Substitutions in a nanobody against a Corynebacterium DUF2190 protein

The starting design is a nanobody that meets its target, a DUF2190 domain-containing protein from Corynebacterium, with all three CDR loops and part of its framework. Every structure and binding outcome here is a model's prediction, and none comes from an experiment. Residues are numbered sequentially along each chain, not by an antibody scheme.

Target sequence, possibly one domain of the protein: MHYTNQAKDLFNPGTDLTAAASAPVAGKTFVTISGAPTRGLFQVATATPGTTALGVAKYDAATGDLVGIARGHRIITVTAGEALPAGTTVQVGTNGQAVALTDGTPVGITMDTAAAGTDCYIALR

Starting nanobody: QVQLQESGGGLVQAGGSLRLSCAASGSISGKLAMTWYRQAPGKQREWVATMSYLDRTNYASSVEGRFTLSRDNAKNTVYLQMNSLKPEDTAVYYCNLWTLYADYWGQGTQVTVSS

Here is the predicted structure of the unmutated complex.
């Protein structure tokens, strides 16, 4: 079993969910419910900018694949959609990446400083 | 167990000011942010302002420039200074303490802005 683009946990209380990807999903990005359950699994896709998220995809998944989803009370790597200083509250950005909170829904807070396009440790909401 | 107590709500005329306080008591670990939300009648609760564990502040666009967060670390208290109040700011304001382990909510304080 090979996982690509795996997110790295800094703190994990063991609250992961398993879902099925309804479209390709990049690891370390925010995902949301995209459809009714199939074979007992929630369907997920990349979260829409500014909206709520179910959690963070733990690795890359193609359409139809199972994907592990990291949920709140957890510190995990998320791709920064822009430069993010530590202590920044974030919302979902383009392609499910983390961006600084403006008018969207807060989904986490940065625990480290990250340049755009790099991994950022984020405490998930 | 952590307890949150909001205070400072009340009735004020448009253009006036109020200062809300959120005091946290109990043993706190893993503190990430203190956040204000509000809920107007018939509407969903909306985010207002957040102060992170490194004192970075963010404000909803509807309140930016009018509301200011500050805190007193010695008292575990966050303040929301609300200036230039509008009738649209009428709501119950809730304080939230977000920690690595749990979220805590206060019971809310009513703010009413008369036109």
């Amino acid at each position: 079993m090979h996982y690509t683009n795996q997110a790295k946990d800094l703190f994990n209380p063991g609250t992961d969910l398993t879902a099925a990807a309804s479209a390709p999903v990049a690891g370390k990005t925010f995902v949301t419910i995209s459809g009714a359950p199939t074979r007992g699994l929630f369907q997920v896709a990349t979260a829409t900018p500014g909206t709520t998220a179910l959690g963070v995809a733990k690795y890359d998944a193609a359409t139809g694949d199972l994907v592990g989803i990291a949920r709140g009370h957890r510190i995990i790597t998320v791709t920064a959609g822009e430069a993010l200083p530590a202590g920044t509250t974030v919302q979902v950005g383009t392609n499910g990446q983390a961006v600084a909170l403006t008018d969207g829904t807060p989904v986490g807070i940065t625990m480290d400083t990250a340049a755009a396009g790099t991994d950022c440790y984020i405490a998930l909401r | 167990q952590v307890q949150l107590q909001e205070s400072g709500g009340g009735l004020v005329q448009a253009g006036g000011s109020l200062r809300l306080s959120c005091a946290a008591s109990g043993s706190i670990s893993g503190k990430l942010a203190m956040t204000w939300y509000r809920q107007a009648p018939g509407k969903q609760r909306e985010w207002v302002a957040t102060m992170s564990y490194l004192d970075r502040t963010n404000y909803a666009s509807s309140v930016e420039g009018r509301f200011t967060l500050s805190r007193d670390n010695a008292k575990n208290t966050v303040y929301l200074q609300m200036n230039s109040l509008k009738p649209e700011d009428t709501a119950v304001y809730y304080c939230n303490l977000w920690t690595l382990y749990a979220d805590y909510w206060g019971q809310g304080t009513q703010v009413t802005v008369s036109s």

The binder's CDR2 lies along target residues Pro85 to Thr89 and reaches Ile109 and Met111, which CDR1 also touches. CDR3 covers the target's Phe11, Ile75 and Ala123 to Arg125, while framework Trp47 rests on the target's Leu101 and Pro106. Each candidate is made from, and compared with, the parent sequence, meaning the best design so far. All substitutions are in the binder.

We begin with L100V in CDR3. Leu100 packs against the target's Phe11 and Ile75, and its backbone hydrogen-bonds to His73. The candidate scores about level with the parent sequence, which stays. Valine loses Ile75 but keeps Phe11 and the hydrogen bond, apparently enough to hold the loop.

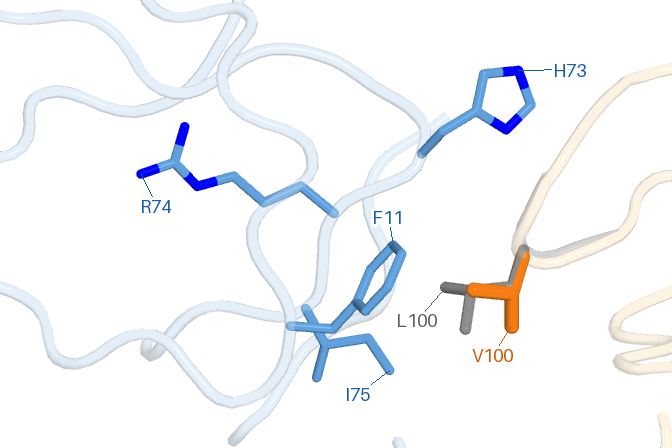
L100V beside target Phe11, His73, Arg74 and Ile75, with the old side chain gray, the new one orange and the target's residues blue. The close-ups each come from a single predicted structure, whose polar contacts are dashed; only those that persist from model to model count as bonds in the text.

L54S replaces a CDR2 leucine lying against the target's Ala86 and Gly87. The calculation strongly disfavors it, and the model cannot place the binder reliably. Alanine and glycine offer a shallow, largely nonpolar surface, which a short, polar serine probably covers poorly.

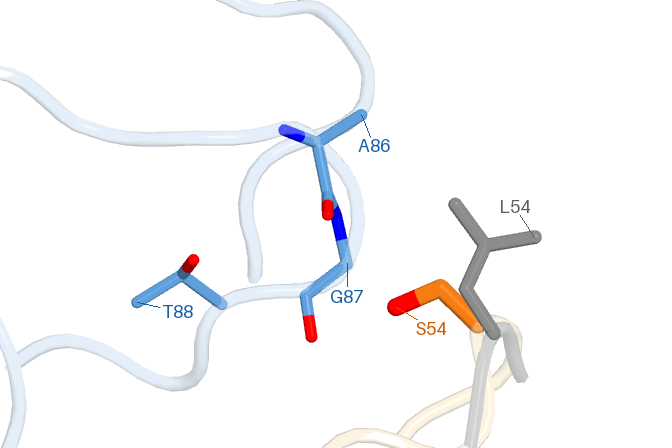
L54S laid onto the earlier design's pose, near target Ala86, Gly87 and Thr88.

The next candidate combines S52T, Y53T, L54F and Y101K. Binder Ser52 and Tyr53 both contact the target's Gly87 and Ile109, with hydrogen bonds to the backbones of Gly87 and Thr110 respectively. Tyr53 also touches Met111, Leu54 covers Ala86 and Gly87, and Tyr101 meets Phe11. This combination is far less likely to bind, by the model. No dependable pose emerges, and the loss cannot be assigned to any one substitution.

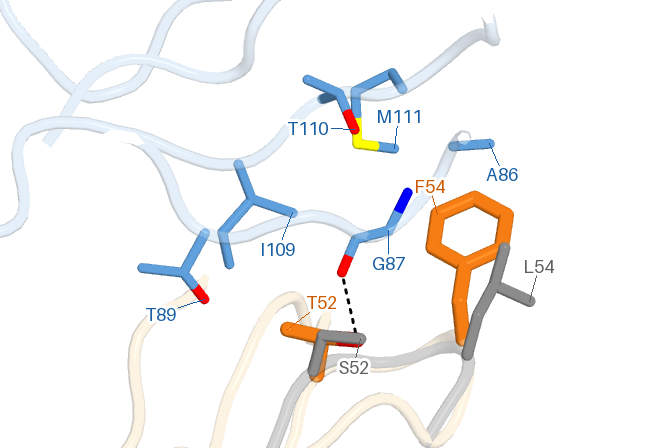
S52T and L54F, with target Ala86, Gly87, Thr89, Ile109, Thr110 and Met111.

L100F puts an aromatic ring where leucine meets the target's Phe11 and Ile75. Predicted binding is essentially unchanged, so the substitution is not kept. Phenylalanine retains leucine's contacts and adds packing on His73 and Arg74, while binder Trp47 gains target Thr102. Touching more residues need not improve a design.

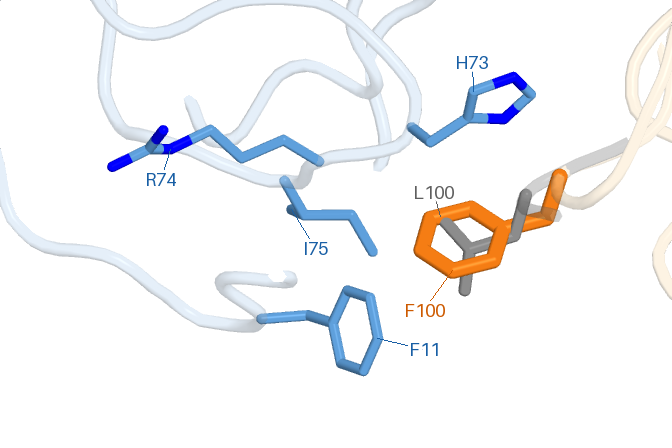
L100F with target Phe11, His73, Arg74 and Ile75.

S52Y alters the serine that sits against target Gly87 and Ile109 and hydrogen-bonds to the Gly87 backbone. The candidate scores far below the parent sequence. Its placement is uncertain, but a plausible explanation is that serine fits a space too tight for a tyrosine ring.

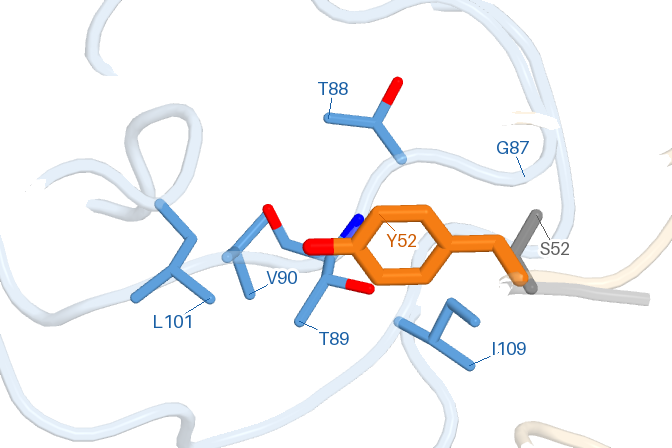
S52Y laid onto the earlier design's pose, among target Gly87, Thr88, Thr89, Val90, Leu101 and Ile109.

In CDR2, R56I replaces an arginine that lies on the target's Pro85 and Gly87 and hydrogen-bonds to the Ala86 backbone. This candidate is predicted to bind more tightly and becomes the parent sequence. Isoleucine touches only Gly87, while binder Trp47 gains a hydrogen bond to the target's Gly104 backbone. A small shift in seating may help, though the local contacts do not explain the gain.

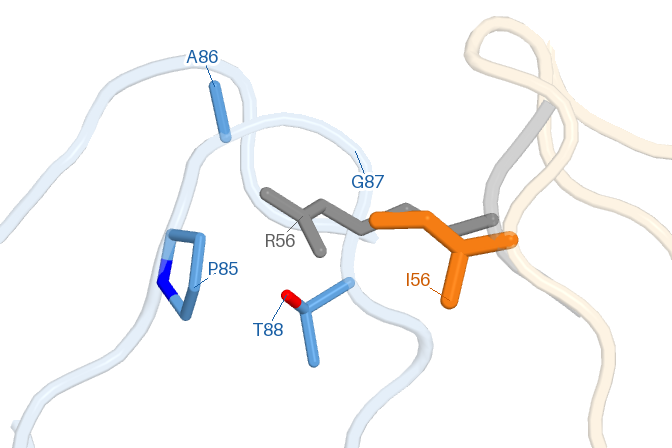
R56I beside target Pro85, Ala86, Gly87 and Thr88.

D103Y changes the binder's CDR3 aspartate, which forms a salt bridge with target Arg125. The substitution is predicted to impair binding severely, and the model settles on no trustworthy arrangement. Losing the charge pair is the likely cause, although tyrosine's bulk may contribute.

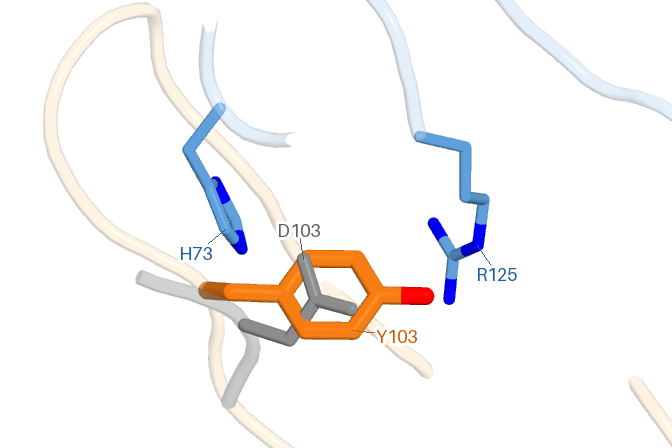
D103Y laid onto the earlier design's pose, with target His73 and Arg125.

N58A shortens a CDR2 asparagine that contacts target Leu101 and hydrogen-bonds to its backbone. The calculation favors it, and Ala58 joins Ile56 in the parent sequence. Alanine only grazes Leu101. Perhaps the smaller side chain relieves crowding, or the hydrogen bond does not repay the cost of stripping water from the amide.

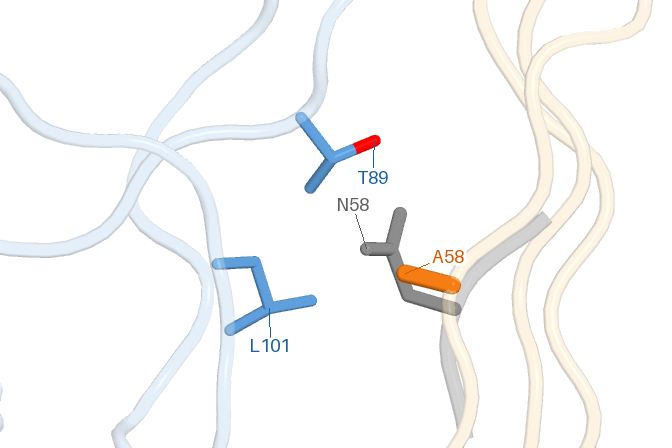
N58A near target Thr89 and Leu101.

L54Y exchanges the leucine over target Ala86 and Gly87 for an aromatic residue. Binding is predicted to be much weaker. Tyrosine still touches both, but binder Ser52 and Tyr53 lose their packing on Gly87, and Trp47 loses its hydrogen bond to Gly104. The ring seems to unseat its neighbors. Taken with the serine result, this suggests a need for a medium-sized hydrophobic side chain.

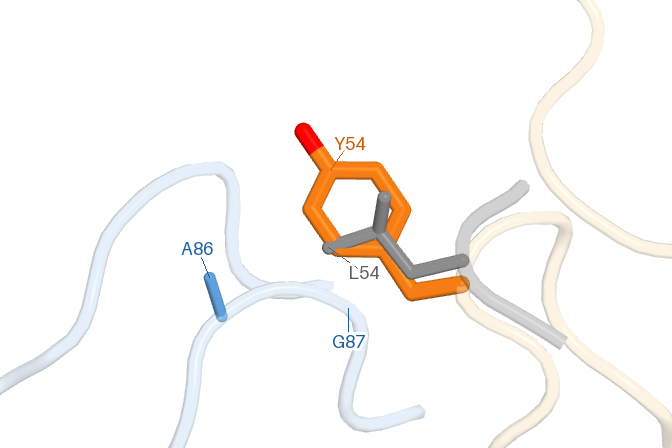
L54Y with target Ala86 and Gly87.

I56R restores arginine in place of the isoleucine touching target Gly87, now with Ala58 present. The calculation has no clear preference, and Ile56 stays. Arginine recovers Pro85 and the hydrogen bond to Ala86. Isoleucine's earlier advantage may therefore depend on the residue at binder position 58.

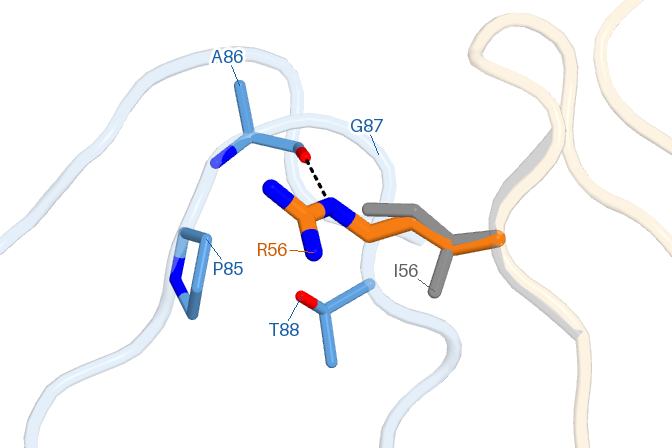
I56R beside target Pro85, Ala86, Gly87 and Thr88.

A58L enlarges the alanine that brushes target Leu101. The model rates this candidate much less likely to bind. Leucine makes no lasting contact with the target. Since alanine outperforms both asparagine and leucine, limited room is a reasonable inference.

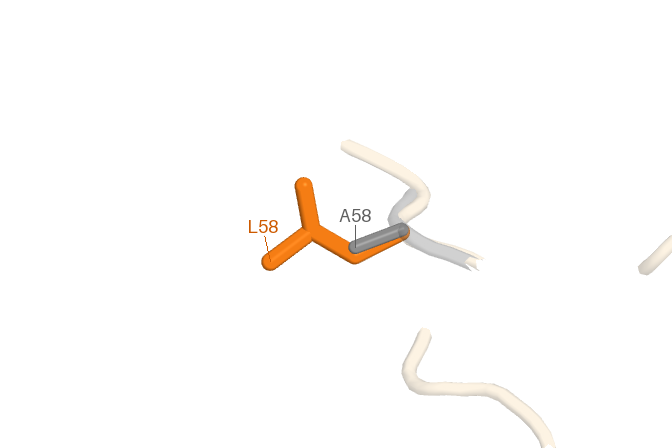
A58L with the old binder laid onto the new pose, where no target residue is close enough to be drawn.

I56V trims the isoleucine resting on target Gly87. It scores about the same as the parent sequence and is not adopted. Valine keeps that contact, so isoleucine's extra carbon appears to contribute little.

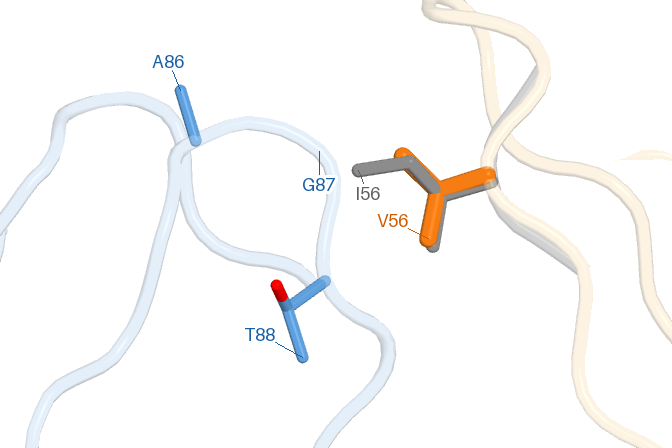
I56V near target Ala86, Gly87 and Thr88.

L100A cuts the leucine on target Phe11 and Ile75 back to a methyl group. The calculation disfavors it heavily and yields no reliable pose. Valine, leucine and phenylalanine all serve here, so this patch seems to require some hydrophobic bulk while being tolerant of shape.

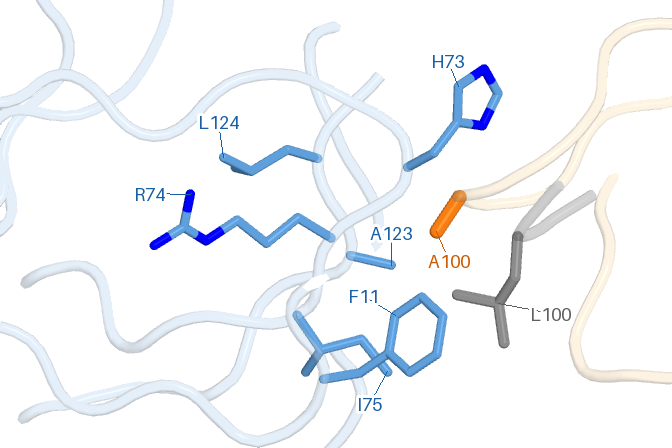
L100A laid onto the earlier design's pose, with target Phe11, His73, Arg74, Ile75, Ala123 and Leu124.

A102I changes a CDR3 alanine that only skims target His73. Predicted binding hardly moves, and the parent sequence stands. Isoleucine finds no stable partner on the target. Binder Leu100 gains packing on His73, Arg74 and Ala123 while Trp98 loses Gly108, suggesting that the loop adjusts without net benefit.

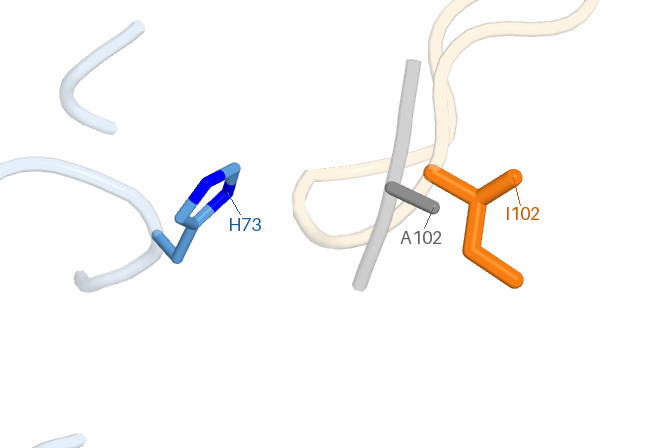
A102I near target His73.

Another candidate combines K31F, T50I, I56R and T99S. In the binder, Lys31 has no persistent target contact, Thr50 rests on target Thr89, Ile56 touches Gly87, and the Thr99 backbone hydrogen-bonds to His73. The combination scores above the parent sequence, and all four substitutions are carried forward. Phe31 makes no lasting contact either, Ile50 packs against Pro106, Arg56 regains Pro85 and its bond to Ala86, and Ser99 only brushes His73. Isoleucine on proline is a sensible nonpolar pairing, but its contribution is not isolated, and I56R alone is neutral.

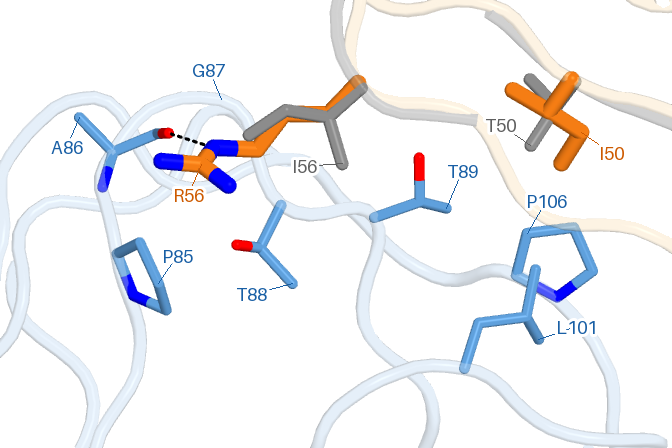
I56R and T50I with target Pro85, Ala86, Gly87, Thr88, Thr89, Leu101 and Pro106.

Y53E replaces the tyrosine that spans target Gly87, Ile109 and Met111 and hydrogen-bonds to the Thr110 backbone. It is predicted to bind far more weakly and is discarded. Glutamate keeps only a faint contact with Met111, probably because a charged side chain is a poor substitute for a ring on this hydrophobic surface.

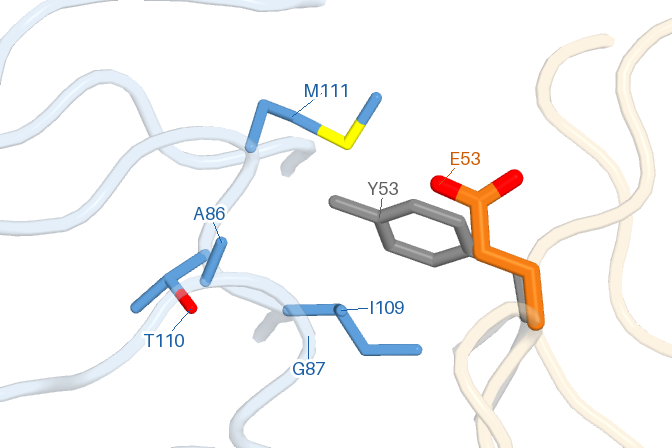
Y53E with target Ala86, Gly87, Ile109, Thr110 and Met111.

The best design overall carries K31F, T50I, N58A and T99S, with position 56 back at arginine. It scores far above the start, and its interface is modelled with confidence.

Final nanobody: QVQLQESGGGLVQAGGSLRLSCAASGSISGFLAMTWYRQAPGKQREWVAIMSYLDRTAYASSVEGRFTLSRDNAKNTVYLQMNSLKPEDTAVYYCNLWSLYADYWGQGTQVTVSS

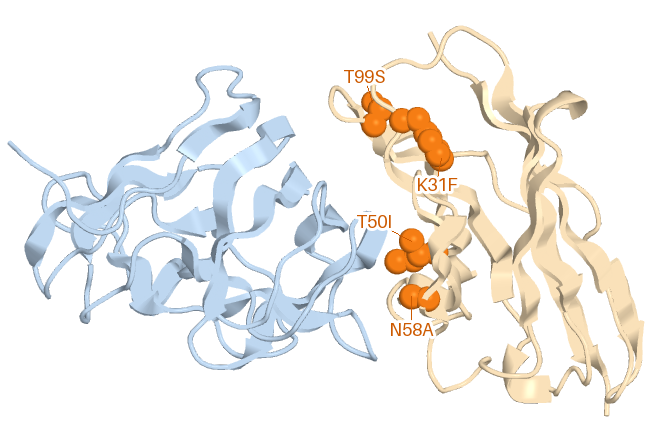
The final complex, with the target pale blue, the binder pale orange and side chains that differ from the start as orange spheres.

For this target, the predictions favor a closely fitted CDR2: a small serine at binder position 52, tyrosine at 53 over the target's Ile109 and Met111, and leucine at 54 over Ala86 and Gly87. Position 58 does best with alanine, and 56 then accepts arginine, isoleucine or valine. In CDR3, they favor a hydrophobic side chain at least as large as valine at 100, facing target Phe11, and aspartate at 103, paired with target Arg125. Binder Leu32, Trp47, Ser61, Asn96 and Trp98 also contact the target but are untested, and Ile50 is supported only in combination. The predictions argue against bulk at 52 or 58, negative charge at 53, a small polar or large aromatic residue at 54, alanine at 100, and giving up the salt bridge.